The target is a bacterial HEPN domain-containing protein.

Target sequence: MLQKDQLQELSQLKLKDAKTLLTNNSYDSSFYLCGYAIELALKARICITLQWDGYPSTRKEFQNFNSFKTHDLEILLRLSGIEKKIVMDYILEWSEVINWNPEIRYDPPGTIDKEKAQMMINSTQTILEAI

Starting nanobody binder: QVQLQESGGGLVQAGGSLRLSCAASGSDFRIYVGGWYRQAPGKEREFVATIDDDGDTSYADSVKGRFTISRDNAKNTVYLQMNSLKPEDTAVYYCAVAEYSREYGYRLVAYWGQGTQVTVSS

Predicted starting complex, target first:
């Protein structure tokens, strides 16, 4: 089990690290970490909504909870109970992040420029404040 | 393929009114959430208003009481009535709509209009 407070703390740490990477012109990595910041915040929100102390993290803990074993931000948003709030108030920010997935770690260097990384950070910050 | 047709922008004096329209076309398309964002020169695009498929609305604080969003499901169209316009409302207004796309396994997909200029003169 990953504790709810740990998920919230790790989410903020990922966003902080993404901002540091942006400042140091590491745009691909900055963009990449923003997606994980959102994933972790959504998992913490799922714990709040379901009144769980922690999120499943081992094969046994995911037994009968296979839908929760994902990096897909849209699936996590649907499970979070706040999908309507995010789509109603934050469709711009969400549309900037919705195509994120872990496979972008294999993208060629330089795929993300400064402008894209900044937009991703701004959208991530706004979404985390709404989660 | 979904296409958005925006209309209703233009030049208006402070205190005036404009009505923006955003018509979505495409077979089998249903607006889950529709709304408007705006971008003033040198600023980031910002939220203005949204309306969902149940008719529930949300507004930015800066436009509450002056702007009214509505929808016509038969026409697949979202409207933004803008009253008591201020020079600060000058921006390009972008229509945004979201659907659960059948083509993408009922994933949420957002579509954006090309924008319409609203200019409020003092």
């Amino acid at each position: 089990m990953l504790q709810k407070d740990q998920l919230q703390e790790l989410s903020q740490l990922k966003l902080k690290d993404a901002k540091t990477l942006l400042t140091n012109n590491s745009y691909d990595s900055s963009f990449y970490l923003c997606g994980y910041a959102i994933e972790l915040a959504l998992k913490a929100r799922i714990c709040i909504t379901l009144q769980w102390d922690g999120y499943p993290s081992t094969r046994k803990e995911f037994q009968n909870f296979n839908s929760f074993k994902t990096h897909d931000l849209e699936i996590l948003l649907r499970l979070s109970g706040i999908e309507k709030k995010i789509v109603m108030d934050y469709i711009l920010e969400w549309s900037e992040v919705i195509n994120w997935n872990p496979e972008i770690r294999y993208d060629p260097p330089g795929t993300i420029d400064k402008e894209k990384a900044q937009m991703m950070i701004n959208s991530t910050q706004t979404i985390l404040e709404a989660i | 393929q979904v296409q958005l047709q925006e209309s209703g922008g233009g030049l208006v004096q402070a205190g005036g009114s404009l009505r923006l329209s955003c018509a979505a076309s495409g077979s089998d398309f249903r607006i889950y959430v529709g709304g408007w964002y705006r971008q003033a020169p040198g600023k980031e695009r910002e939220f203005v208003a949204t309306i969902d498929d149940d008719g529930d609305t949300s507004y930015a604080d800066s436009v509450k009481g002056r702007f009214t969003i509505s929808r016509d499901n038969a026409k697949n169209t979202v409207y933004l009535q803008m009253n008591s316009l201020k020079p600060e409302d000058t921006a390009v207004y972008y229509c945004a709509v979201a659907e659960y796309s059948r083509e993408y396994g009922y994933r949420l997909v957002a579509y954006w209009g090309q924008g319409t200029q609203v200019t409020v003169s003092s």

Every structure and binding outcome here is computed by a model rather than measured.

The first variant makes three replacements in the binder: V33I, S58K and L108P. V33 rests against the target's V87 and M88, S58 hydrogen-bonds to its D89, and L108 touches its V87 while making a backbone hydrogen bond to its E74. The predicted interface is less stable, so the starting design remains the reference, the best design so far. No reliable pose emerges to show why. Proline lacks a backbone NH and may disturb the bond to E74, but any of the three could be responsible.

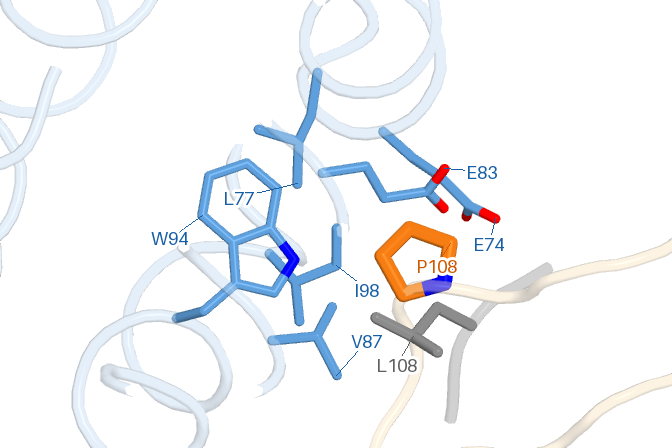
L108P near target E74, E83 and V87, with the old side chain in gray, the new one in orange and target residues in blue. Throughout, dashed lines are the polar contacts of just the one model drawn; the description keeps to bonds found in a majority of the models.

V109K changes a residue in the binder's CDR3 loop that has no lasting contact with the target. Against the reference, the predicted advantage goes to the variant, which becomes the new reference. The lysine makes no steady contact either, but binder Y32 and Y100 gain contacts with target E83, so the benefit may be indirect.

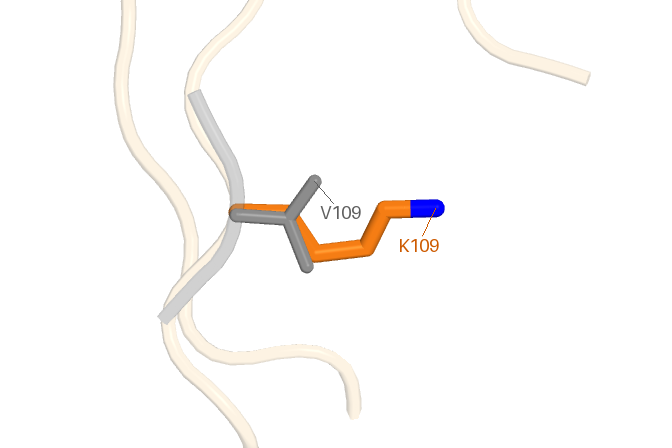
V109K, with no target residue near enough to draw.

S58R, in CDR2, replaces the serine that hydrogen-bonds to target D89. With this replacement, the binder is expected to bind less strongly, and serine stays. Arginine does form a salt bridge with D89, but binder Y32 loses its hold on target E83 and K84. That loss may outweigh the new charge pair.

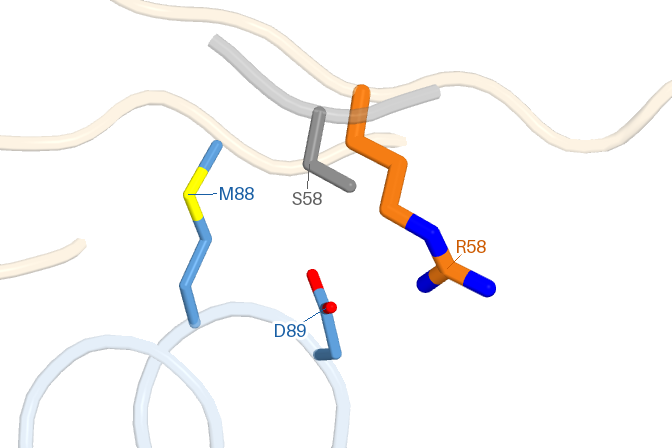
S58R beside target M88 and D89.

T50D, D53Y and S58E change CDR2 together. T50 lies against target M88 and hydrogen-bonds to its backbone, D53 forms a salt bridge with target K84, and S58 bonds to target D89. The computed binding outlook is strongly negative, and the variant is dropped. The model finds no convincing pose. Two new acids near D89 could be repelled, and tyrosine cannot keep the salt bridge, but these effects cannot be separated.

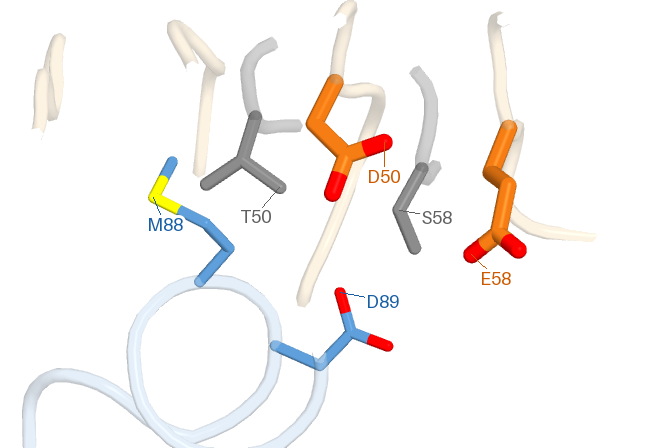
T50D and S58E with target M88 and D89.

D56E lengthens a CDR2 acid that only grazes target M88. The modelled interface is about as stable as before, and the reference is unchanged. Glutamate grazes M88 too, so the same charge in the same marginal contact probably makes little difference.

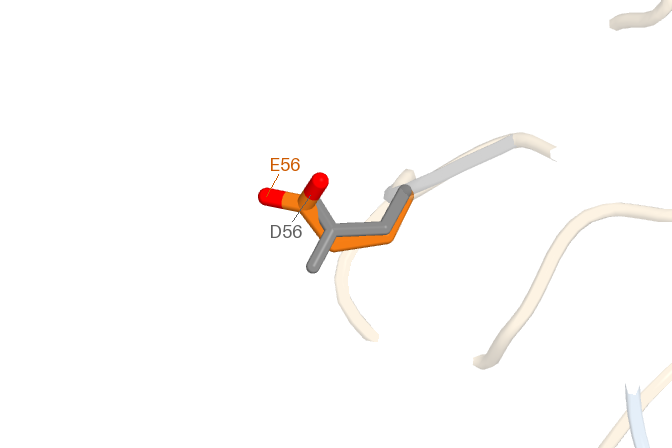
D56E, with no target residue within drawing range.

A98L enlarges a CDR3 alanine that scarcely reaches target V87 and I91. In predicted binding, the variant beats the reference and takes its place. Leucine settles against both residues, and binder A96 also meets I91, although binder Y32 loses its contacts with target E83 and K84. The larger nonpolar side chain likely fills space that alanine leaves open over this hydrophobic patch.

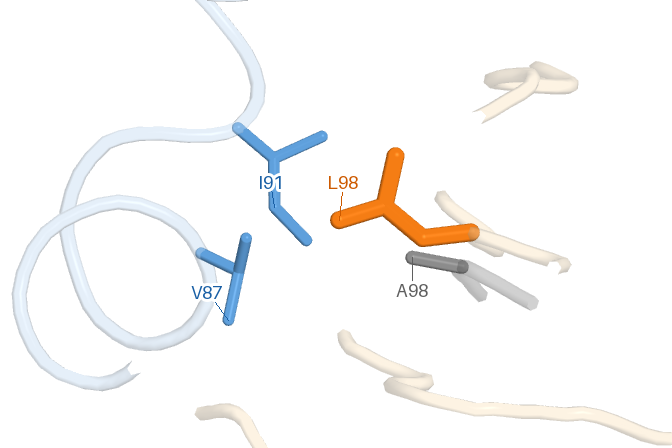
A98L with target V87 and I91.

L98G removes the side chain now resting on target V87 and I91. Edited this way, the binder is predicted to bind much less strongly, so leucine stays. Glycine only brushes I91, and binder V33 and A96 lose contacts with target M88 and I91, respectively. Together with A98L, this suggests that the patch needs nonpolar bulk, though glycine may also loosen the loop.

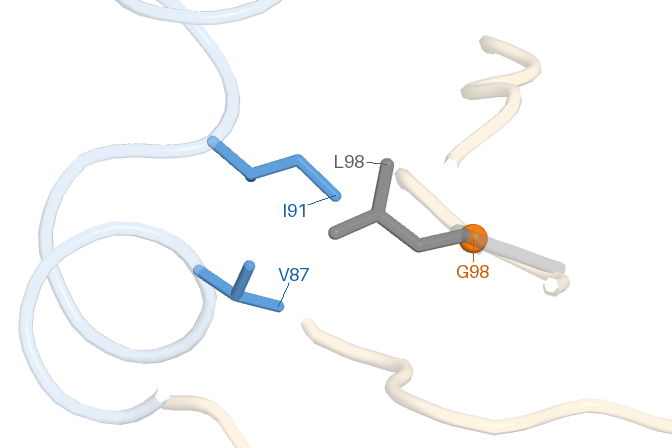
L98G with target V87 and I91.

Y104D puts an acid in place of a CDR3 tyrosine with no persistent target contact. The predicted outlook for binding is neutral, and the replacement is not kept. Aspartate also stays clear of the target, which probably explains why such a large chemical change is tolerated.

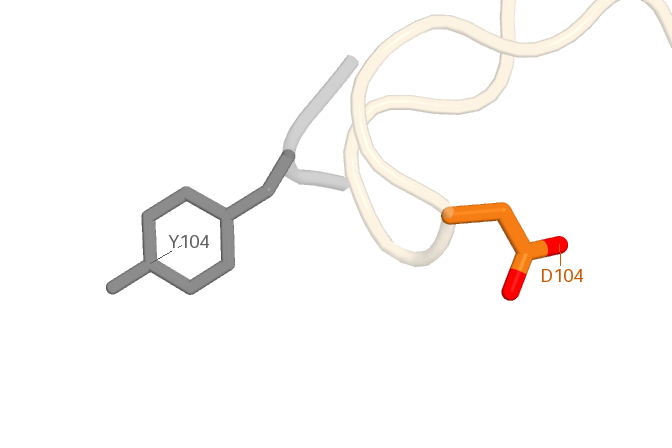
Y104D, with the old binder laid onto the new pose and no target residue close enough to show.

Y32D, L98F and L108R come as a set. Y32, in CDR1, touches target V87, L98 touches target V87 and I91, and L108 meets target E74 through both packing and a backbone hydrogen bond. The computed interface is roughly as stable as before, so the reference stands. D32 falls out of contact, F98 additionally reaches target W94, and R108 trades the backbone bond for salt bridges with target E74 and E83. Gains and losses may cancel.

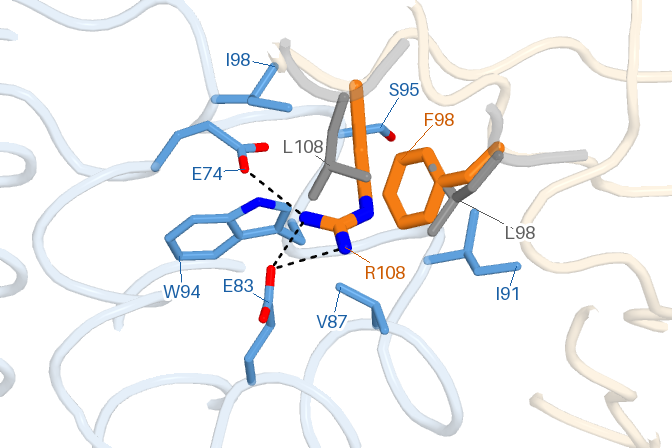
L108R and L98F among target E74, E83, V87, I91 and W94.

Y100H replaces a CDR3 tyrosine that hydrogen-bonds to target E83. Variant and reference tie in predicted binding, and the reference is retained. Histidine hardly reaches E83, which suggests that this hydrogen bond is dispensable.

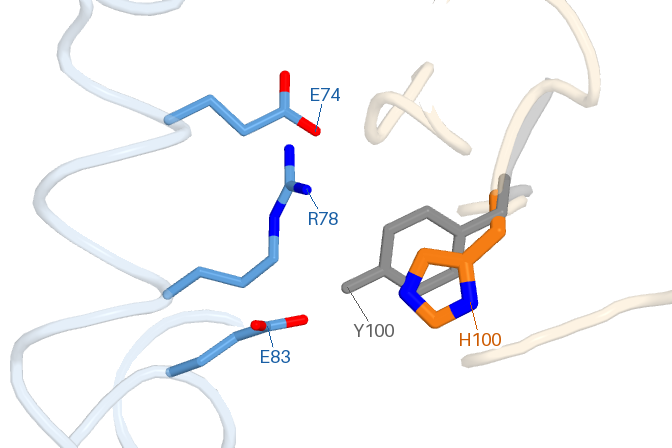
Y100H near target E74, R78 and E83.

L108P now appears alone, at the leucine that lies against target E74 and bonds to it through the backbone. With proline here, the binder is expected to bind more weakly, and the variant is set aside. Proline still touches E74, but the hydrogen bond disappears, as do binder R107's salt bridge with E74 and binder Y106's backbone bond to target R78. Its rigid ring and missing NH probably disturb this whole stretch of CDR3.

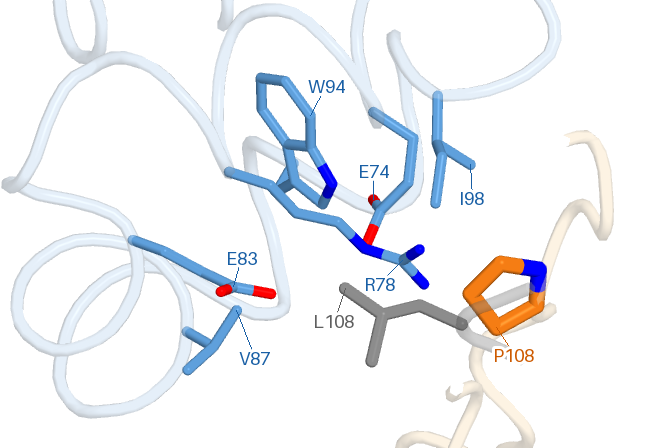
L108P with target E74, R78, E83 and V87.

E99I swaps a CDR3 acid with no regular target contact for a hydrophobic residue. The modelled binding outlook is neutral, so glutamate stays. Isoleucine finds no partner either. Nonpolar bulk seems to help only where it meets the target, as it does next door at position 98.

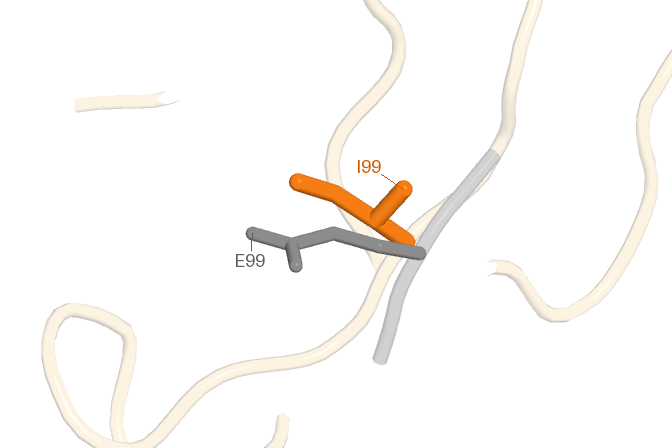
E99I, with no target residue near enough to appear.

L98M offers target V87 and I91 a more flexible side chain than the leucine they touch. The interface is predicted to be about as stable as before, and leucine is retained. Methionine covers the same residues, consistent with a need for nonpolar bulk more than for one exact shape.

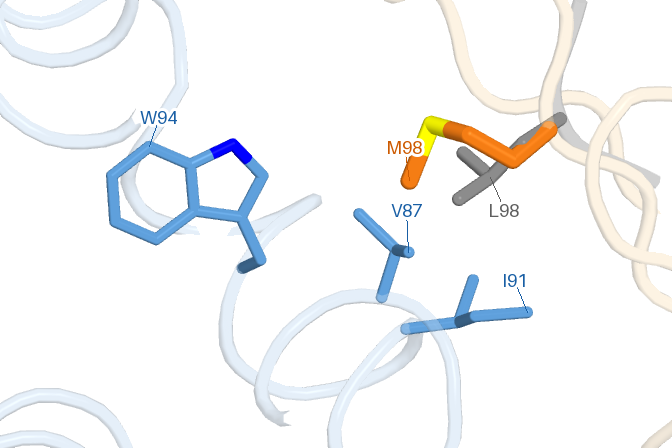
L98M with target V87, I91 and W94.

Y100H, E103R and L108M all fall in CDR3. Y100 hydrogen-bonds to target E83, E103 has no stable contact, and L108 touches target E74 and makes the backbone bond to it. The predicted advantage lies with the variant, and all three replacements pass into the reference. Neither H100 nor R103 holds on to the target, while M108 keeps the E74 contacts and also reaches target E83, V87 and I98. That broader packing is a plausible cause, especially as Y100H alone is neutral, but no variant separates L108M from E103R.

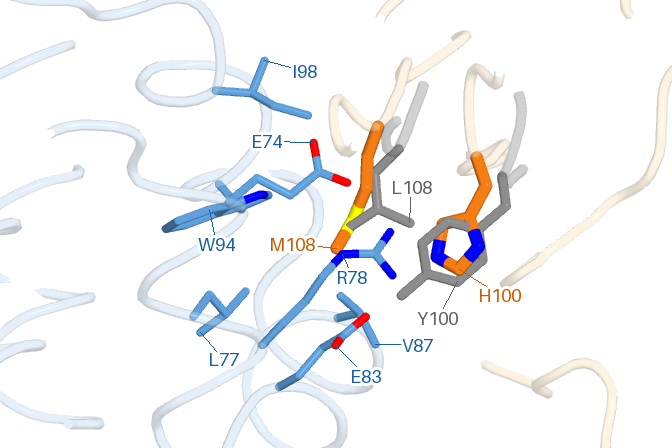
L108M and Y100H among target E74, E83, V87 and I98.

S58R returns on this new background, where the serine touches target M88 and hydrogen-bonds to target D89. The edited binder is expected to bind about as strongly, and serine remains. Arginine again forms a salt bridge with D89, this time without losses elsewhere. On neither background does the bridge bring a predicted gain, perhaps because ordering a long side chain and shedding its water offset the attraction.

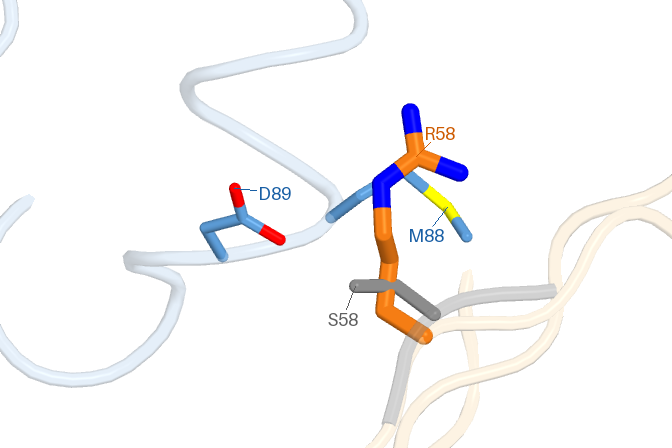
S58R next to target M88 and D89.

Y106G strips away a CDR3 ring that leans on target R78. The computed outlook for binding is neutral, and the reference carries on. Glycine makes a backbone hydrogen bond to R78 instead, which may make up for the lost packing.

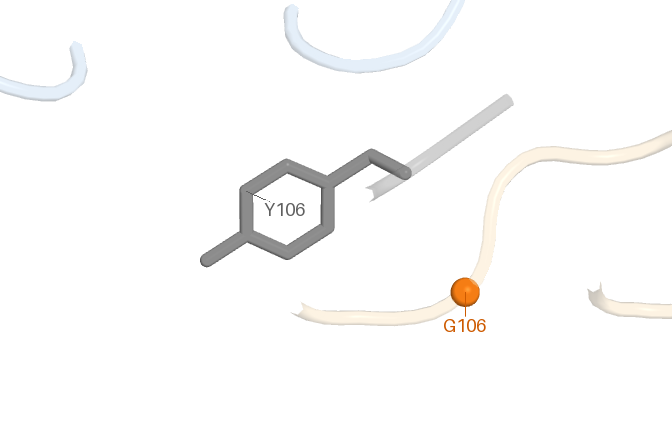
Y106G, with the old binder overlaid on the new pose and no target residue in drawing range.

T50R, L98V and R107Q span two loops. T50 touches target M88 and bonds to its backbone, L98 rests on target V87, and R107 lies against target E74, with hydrogen bonds to it and to the backbone of target I98. The predicted interface is far less stable, and none of the three is kept. The pose shifts: R50 adds a salt bridge with target D89 and V98 touches target V87 and I91, but Q107 only skims target E74 and R78. Binder Y37 also loses its bond to the I91 backbone. Losing R107's anchoring or crowding position 50 could each contribute.

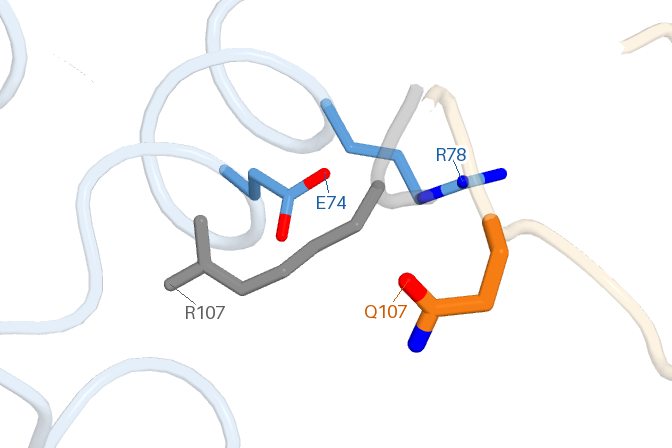
R107Q near target E74 and R78, with the old binder laid onto the new pose.

D56L, S58E and L98V alter residues that respectively form a salt bridge with target K84, contact target M88 and D89, and touch target V87. Predicted binding favors the reference by a wide margin, and the variant is discarded. L56 loses the salt bridge, E58 brings a negative charge close to D89, and V98 touches target V87 and I91. Poorer charge matching is a likely cause, although the smaller valine may share the blame.

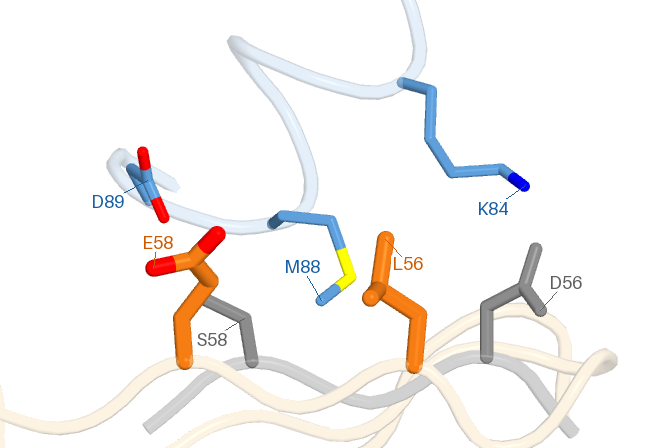
S58E and D56L with target K84, M88 and D89.

The best design overall carries A98L, Y100H, E103R, L108M and V109K. It is predicted to bind far better than the starting nanobody, and its interface is modelled with confidence.

Final sequence: QVQLQESGGGLVQAGGSLRLSCAASGSDFRIYVGGWYRQAPGKEREFVATIDDDGDTSYADSVKGRFTISRDNAKNTVYLQMNSLKPEDTAVYYCAVLEHSRRYGYRMKAYWGQGTQVTVSS

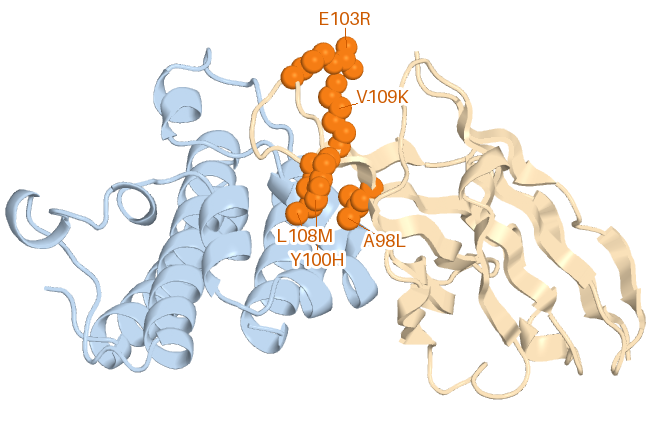
The final complex, with the target in pale blue, the binder in pale orange and side chains that differ from the start as orange spheres.

The predictions favor a binder that covers the target's helical hydrophobic patch of V87, M88, I91 and L92. Binder V33 and the framework residues Y37, R45 and W112 lie against it, while Y37 and T50 hydrogen-bond to its backbone. Binder position 98 does best with a substantial nonpolar side chain: leucine and methionine are comparable, alanine is worse and glycine much worse.

Around target E74, the favored binder keeps R107 and the backbone hydrogen bonds of positions 107 and 108. Methionine at 108 packs broadly, though its benefit appears only in combination. In CDR2, a small polar serine at 58 suits target D89, and an acid such as D56 pairs with target K84. Lysine at binder position 109 helps without steady contact, while positions 99, 100, 104 and 106 tolerate the replacements tried.

The predictions argue against glycine at 98 and proline at 108 and, on evidence from combined replacements, against placing acids near target D89 or giving up binder T50 and R107. They also give no reason to add arginine at 58 merely to gain a salt bridge.